Client: What surface does this minibinder cover on the cell division protein FtsZ from Bacteroidales?

Target: MTDSCILENFQQPFPVSFKVIGIGTGAIDIIKEVESFGYNCVGSLVAKSTDDCIPMDDDKMAIIVAQDNEELANAIAKTYHDAGVLTIGLVYDADISCYDSIAIDSENIPEVIRILLAPLATMGYICYDFNDLCTTLRNRRFLKTLVADGKSIEDAVINMQRKMENVAVDKIEFISALLYFNRERLAAITMDDMAPFNNIISGLPESIDVIWGVNFDNTLSDDIIRLTFIMSGREL

Starting binder: MKIHQIVVTRFPDDEVDSYVKRAHVFVAEEGEKPTLANTSVTVDLDEETGEVTVKSENRDPELIEAAIEALRS

Predicted complex (target, then binder):
Amino acid sequence: MTDSCILENFQQPFPVSFKVIGIGTGAIDIIKEVESFGYNCVGSLVAKSTDDCIPMDDDKMAIIVAQDNEELANAIAKTYHDAGVLTIGLVYDADISCYDSIAIDSENIPEVIRILLAPLATMGYICYDFNDLCTTLRNRRFLKTLVADGKSIEDAVINMQRKMENVAVDKIEFISALLYFNRERLAAITMDDMAPFNNIISGLPESIDVIWGVNFDNTLSDDIIRLTFIMSGREL
Amino acid sequence: MKIHQIVVTRFPDDEVDSYVKRAHVFVAEEGEKPTLANTSVTVDLDEETGEVTVKSENRDPELIEAAIEALRS
């Protein structure tokens, strides 16, 4: 019976390439919320030491979440970063050199995690892949995320423009712009409906590089369009 | 089906030491309103090497050729 315990490890439902590692205070609750996203390509854990976090050959991204215990967070991040894994920190304080990009004092950590994972964990329609996320975040120092919902693309864009008013746009170097909706809406969305999305992108300063895509998220109600921005920059 | 729109973006790519141009090609039936449901082709061009990568599942050669032409113009 005991050697068949290896079979319990093989009963993980899917190979995981993306890791969410919670450290210290609040980590259990954050990891529970991440697990509730239902993303099969995502593994999550609460780490108590570097021994809990051994980079695997298939690891592509590690999101390190730490509201305290910065020393352990930096050590874990460094092991993934040195292994070539895209390493993101949602942290209170950090040795920035241990990470590709960090967000300091995020107000809604599970929402930031969802924004970072959804491009990879939901069904793509207009191509956006892991390399595009790497282009946006690898060695970019700082990141910020925004999400805006609306009943139409236009409404979501208006709401995003309001949120962008609180962002230092002159310090943004890169934006990944992702549009999400339930697959059932696809046939009803015209290219004229896309115009507000095209216009917010073309209205950005020319110094900002943009990659965009469209994914289906069938967990969204059929009257919701979601727009996310993943933004990065060395001075952001 | 005819080409309705080609959207081009340009960005420094993580995997290469140069800029990449990406084209999304959208098609529509003649006389019909174009929708997002119309299948598109996505093509990357490495500006330094000229290497072409097709990113989309749709690999219609006429659409790929149009994308490459737009990327090289």

Consultant: It spans strands, loops and helices, with hydrophobic patches beside charged residues. Every structure and binding verdict here is computed, not measured. Each round is compared with the parent sequence, the best design so far.

Client: First come F11T and L36M. Binder Phe11 contacts target Phe174 and Ile211, while Leu36 nestles among target Phe181, Leu186, Ile189 and Met194. What happens to complex formation?

Consultant: It is predicted to be strongly disfavoured, with no reliable pose. Either substitution could disturb a hydrophobic anchor.

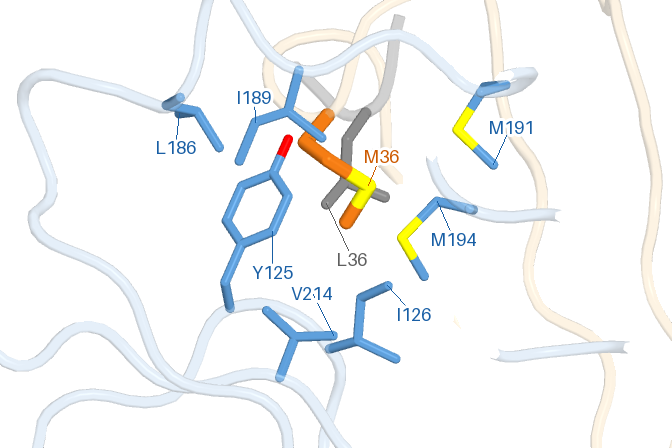
L36M near target Leu186, Ile189 and Met194, with the old side chain gray, the new orange and target residues blue. Dashes in these pictures mark polar contacts in a single prediction; some don't hold up in repeat predictions, and the text doesn't count them.

Client: Next are Q5E and F26Y. Binder Gln5 grazes target Met191 and Asn198; Phe26 rests on target Ile126 and Met191. How does the bound state fare?

Consultant: It is predicted to be destabilised, and its geometry becomes uncertain. Added charge or a hydroxyl may suit this greasy patch poorly.

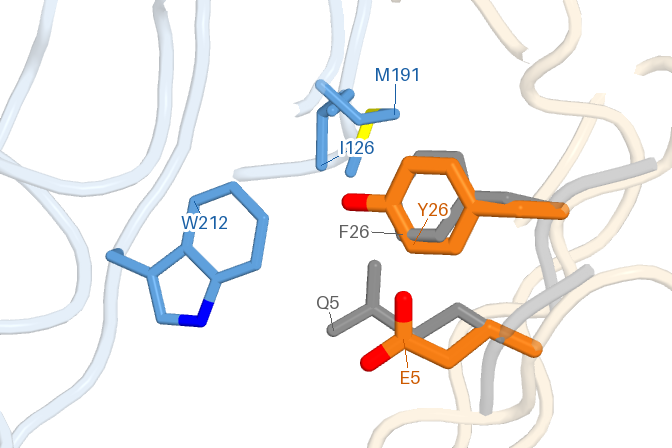
F26Y and Q5E with target Ile126, Met191 and Trp212.

Client: Binder His4 and Thr35 brush target Met191, Thr35 also skimming target Ala187, Ile189 and Thr190. Do H4Y and T35F undermine the parent sequence?

Consultant: No, they build on it, with a large predicted gain, and both carry forward. Tyr4 meets target Met191, as does binder Leu36, and Phe35 covers target Ala188 and Thr190. More buried surface may explain it.

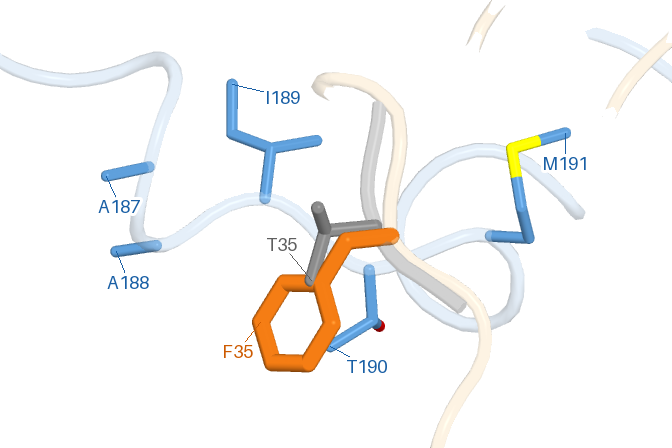
T35F beside target Ala188 and Thr190.

Client: Binder Val7 has no lasting target contact, and Tyr19 just reaches target Asp209. Do V7L and Y19K push affinity up or down?

Consultant: Far down, the prediction says, with no dependable placement. Those sparse contacts don't explain it.

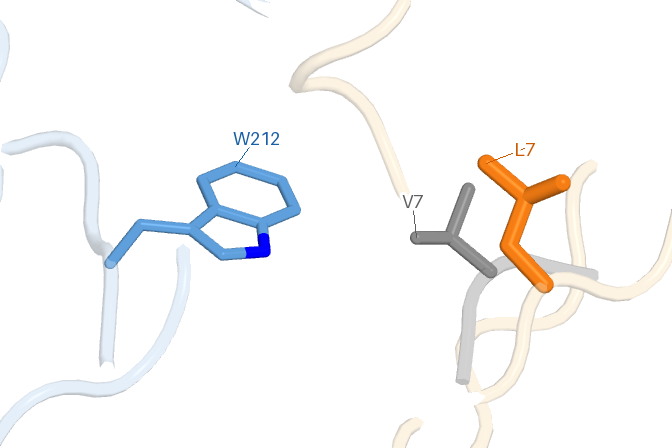
V7L, overlaid on the earlier pose, near target Trp212.

Client: Binder Ala28 makes no steady contact, while Phe35 covers target Ala188 and Thr190. Does binding survive A28Y and F35T intact?

Consultant: Yes, it is predicted to improve, and this becomes the parent sequence. Tyr28 finds no steady partner and Thr35 only skims the target, so contacts offer no explanation. Phe35 appears dispensable, at least alongside Tyr28.

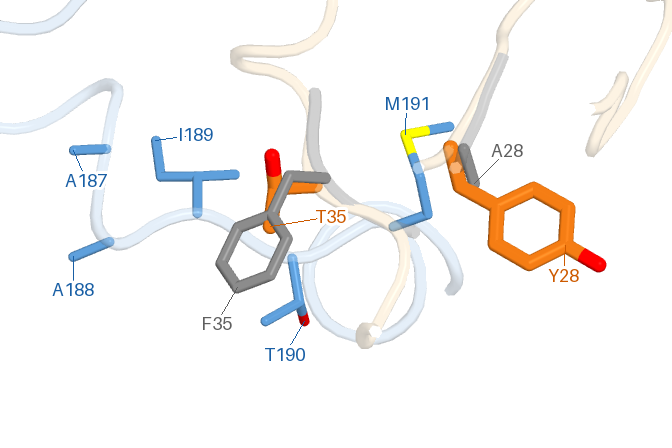
F35T and A28Y with target Ile189, Thr190 and Met191.

Client: Binder Glu15 grazes target Asn131; Pro34 lies against target Met191, their backbones hydrogen-bonded. What do E15D and P34A do to complex formation?

Consultant: It is predicted to be heavily disfavoured. Both positions keep their contacts, but binder Tyr4 and Leu36 leave target Met191, and the hydrogen bond to target Tyr125 shifts from binder Ala37 to Asn38. Proline's rigidity may have held that loop in place.

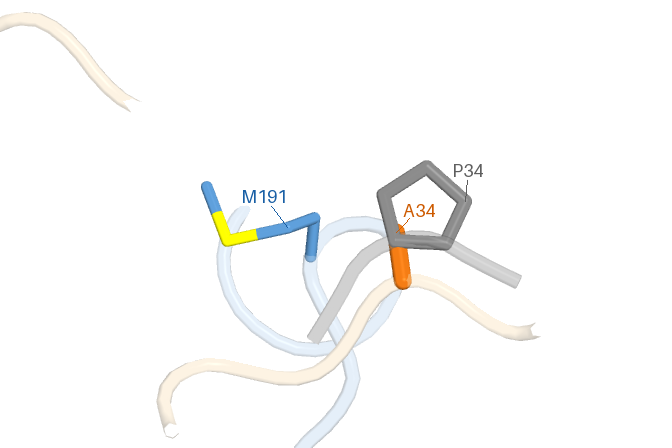
P34A beside target Met191.

Client: Binder Asp14 forms a salt bridge with target Arg138, and Arg22 with target Asp132. How would you characterise the bound state after D14N and R22S?

Consultant: Greatly destabilised in the model, with no trustworthy pose. Removing both charge pairs is the likely cause.

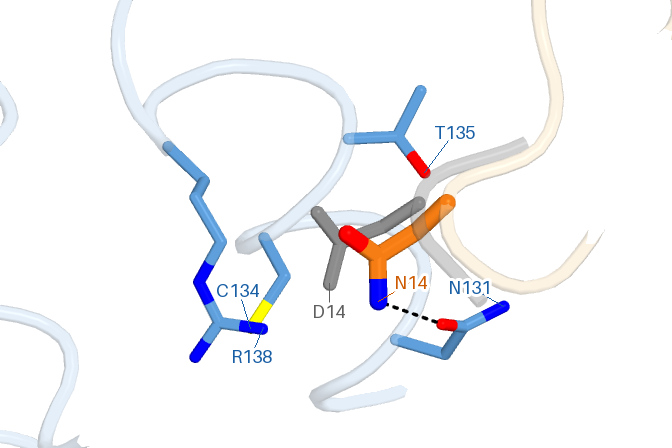
D14N near target Thr135 and Arg138.

Client: Binder Phe26 now touches target Ile126, Met191 and Trp212; Lys55 touches target Cys127 and pairs with Asp129. Do F26L and K55L undermine the parent sequence?

Consultant: Yes, severely, by prediction. Leu26 keeps only target Met191, and Leu55 only Cys127. New contacts elsewhere apparently cannot offset the lost packing and salt bridge.

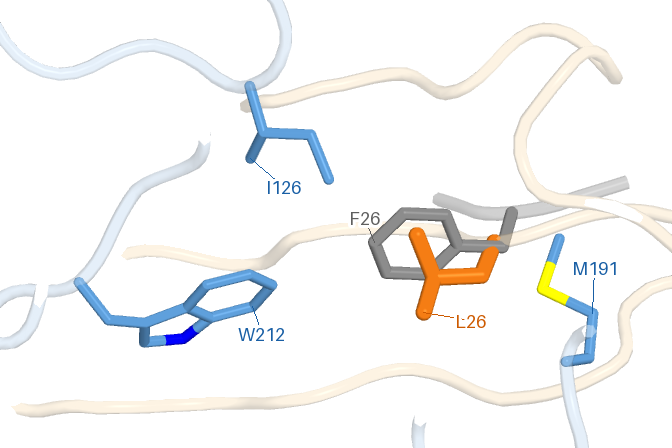
F26L with target Ile126, Met191 and Trp212.

Client: Binder His24 and Phe26 both lean on target Ile126 and Trp212, and Phe26 also on Met191. Which way do H24Q and F26M push affinity?

Consultant: Predicted affinity goes up, and both join the parent sequence. Gln24 keeps its packing and hydrogen-bonds to target Trp212 and the Cys127 backbone. Met26 retains only Trp212, while binder Tyr28 replaces Tyr4 against target Met191. The new hydrogen bonds plausibly help, though neither substitution appears alone.

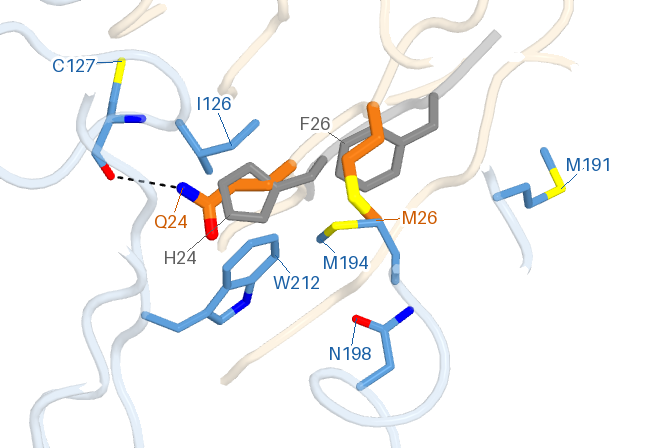
H24Q and F26M with target Ile126, Cys127 and Trp212.

Client: Binder Thr35 now hydrogen-bonds to the target's Ala187 backbone; Asn38 bonds to target Arg183 and touches Leu186. Does binding survive T35Y and N38V intact?

Consultant: No, it is predicted to weaken sharply. Both new side chains merely brush the target, and both hydrogen bonds vanish. Position 35 accepted a ring earlier, so the lost bonds seem a likelier cause than bulk alone.

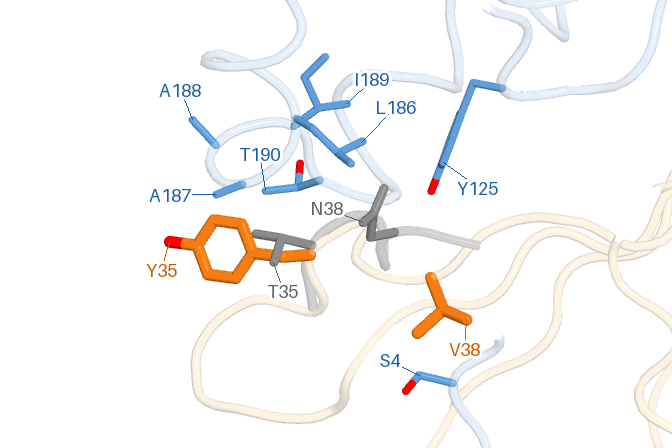
T35Y and N38V near target Tyr125, Leu186 and Ala187.

Client: Binder Arg10 grazes target Asp209, and Lys55 pairs with target Asp129. What do you expect of complex formation with R10K and K55W?

Consultant: It is predicted to be strongly disfavoured, with no settled arrangement. R10K preserves charge, so I suspect the lost Lys55 salt bridge, without proof.

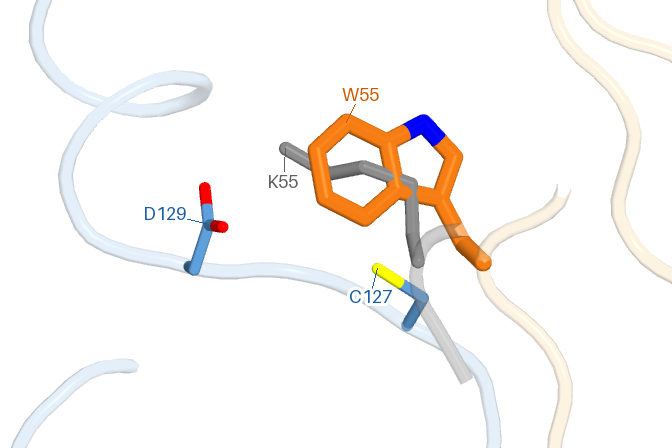
K55W beside target Cys127 and Asp129.

Client: Binder Asp14 touches target Cys134 and Thr135 and pairs with Arg138; Glu57 has no regular partner. How do D14A and E57S affect the bound state?

Consultant: It is markedly destabilised in the prediction. Ala14 keeps target Cys134 and Thr135, including a backbone hydrogen bond, but loses Arg138; Ser57 remains unengaged. As with D14N, the missing negative charge probably matters.

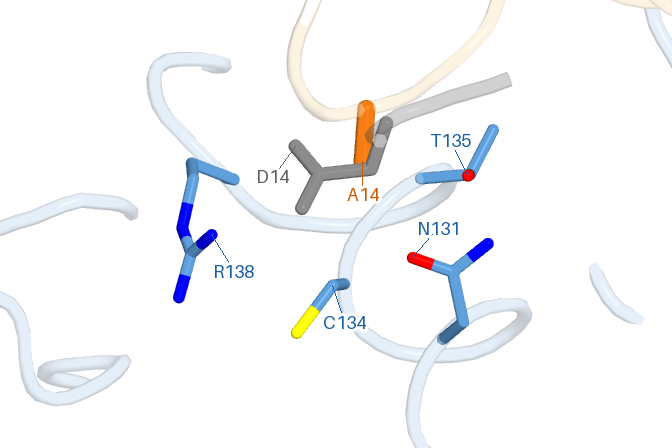
D14A with target Cys134, Thr135 and Arg138.

Client: Binder Phe11 sits against target Phe174 and Ile211, and Glu57 stays unattached. Do F11L and E57L undermine the parent sequence?

Consultant: Yes, heavily, according to the prediction, which yields no convincing complex. Leucine is hydrophobic but may not replace the ring's broad face.

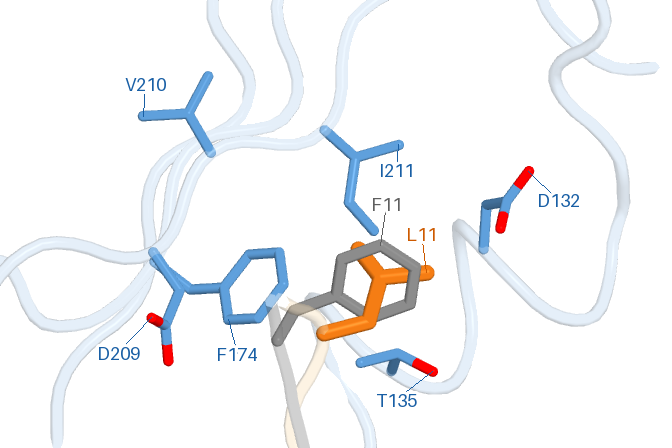
F11L near target Phe174 and Ile211.

Client: Binder Glu15 skims target Asn131, and Met26 rests on target Trp212. Do E15L and M26F move affinity up or down?

Consultant: Steeply down, as modelled, with the pose unresolved. Phenylalanine served here earlier, so it may fit badly beside binder Gln24, or losing Glu15 may be responsible.

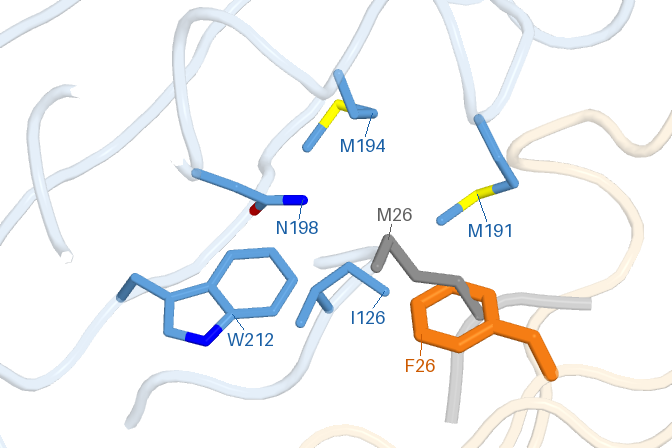
M26F with target Ile126, Met191 and Trp212.

Client: Binder Phe11 contacts target Phe174 and Ile211, and Lys55 pairs with target Asp129. Does binding survive F11Y and K55Y intact?

Consultant: No, it is predicted to weaken greatly, leaving no credible pose. Tyr11 brings a hydroxyl to a hydrophobic patch and Tyr55 cannot form the salt bridge; either could be costly.

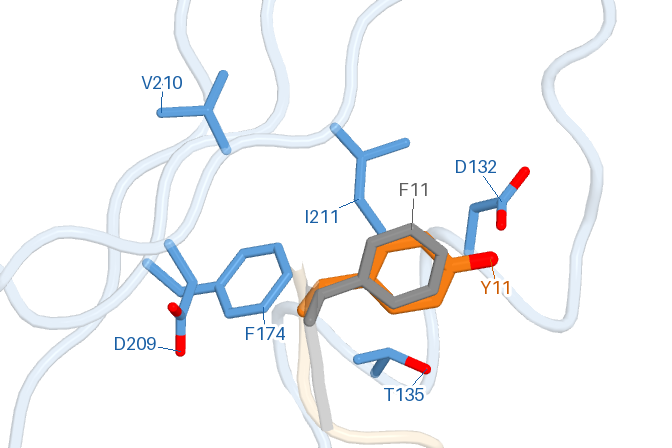
F11Y beside target Phe174 and Ile211.

Client: Which design comes out best?

Consultant: The one carrying H4Y, H24Q, F26M and A28Y. It is predicted to bind far better than the start, with a confidently modelled interface.

Final binder: MKIYQIVVTRFPDDEVDSYVKRAQVMVYEEGEKPTLANTSVTVDLDEETGEVTVKSENRDPELIEAAIEALRS

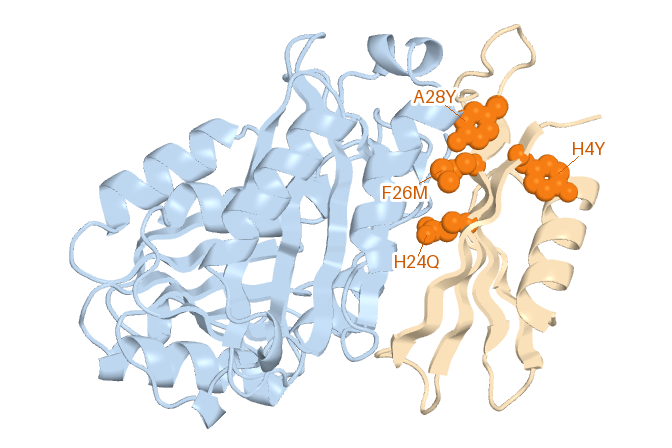
The final complex, with the target pale blue, the binder pale orange and side chains differing from the start as orange spheres.

Client: So what does this target want from a binder?

Consultant: Substitutions come in pairs, so individual preferences are inferences. The predictions favour hydrophobic anchors: binder Phe11 against target Phe174 and Ile211, and Leu36 among target Tyr125, Leu186, Ile189 and Met194. They favour complementary charges, with binder Asp14, Arg22 and Lys55 facing target Arg138, Asp132 and Asp129 respectively.

Around target Trp212, they prefer a hydrogen-bonding Gln24 alongside flexible Met26, with aromatic Tyr28 on target Met191. In the binder's loop, they favour rigid Pro34 and small polar side chains, Thr35 and Asn38, bonding to target Ala187 and Arg183.

They argue against neutralising the salt bridges, replacing Phe11 even with similar residues, or assuming that a position with little target contact, such as binder Val7 or Glu15, is free to change.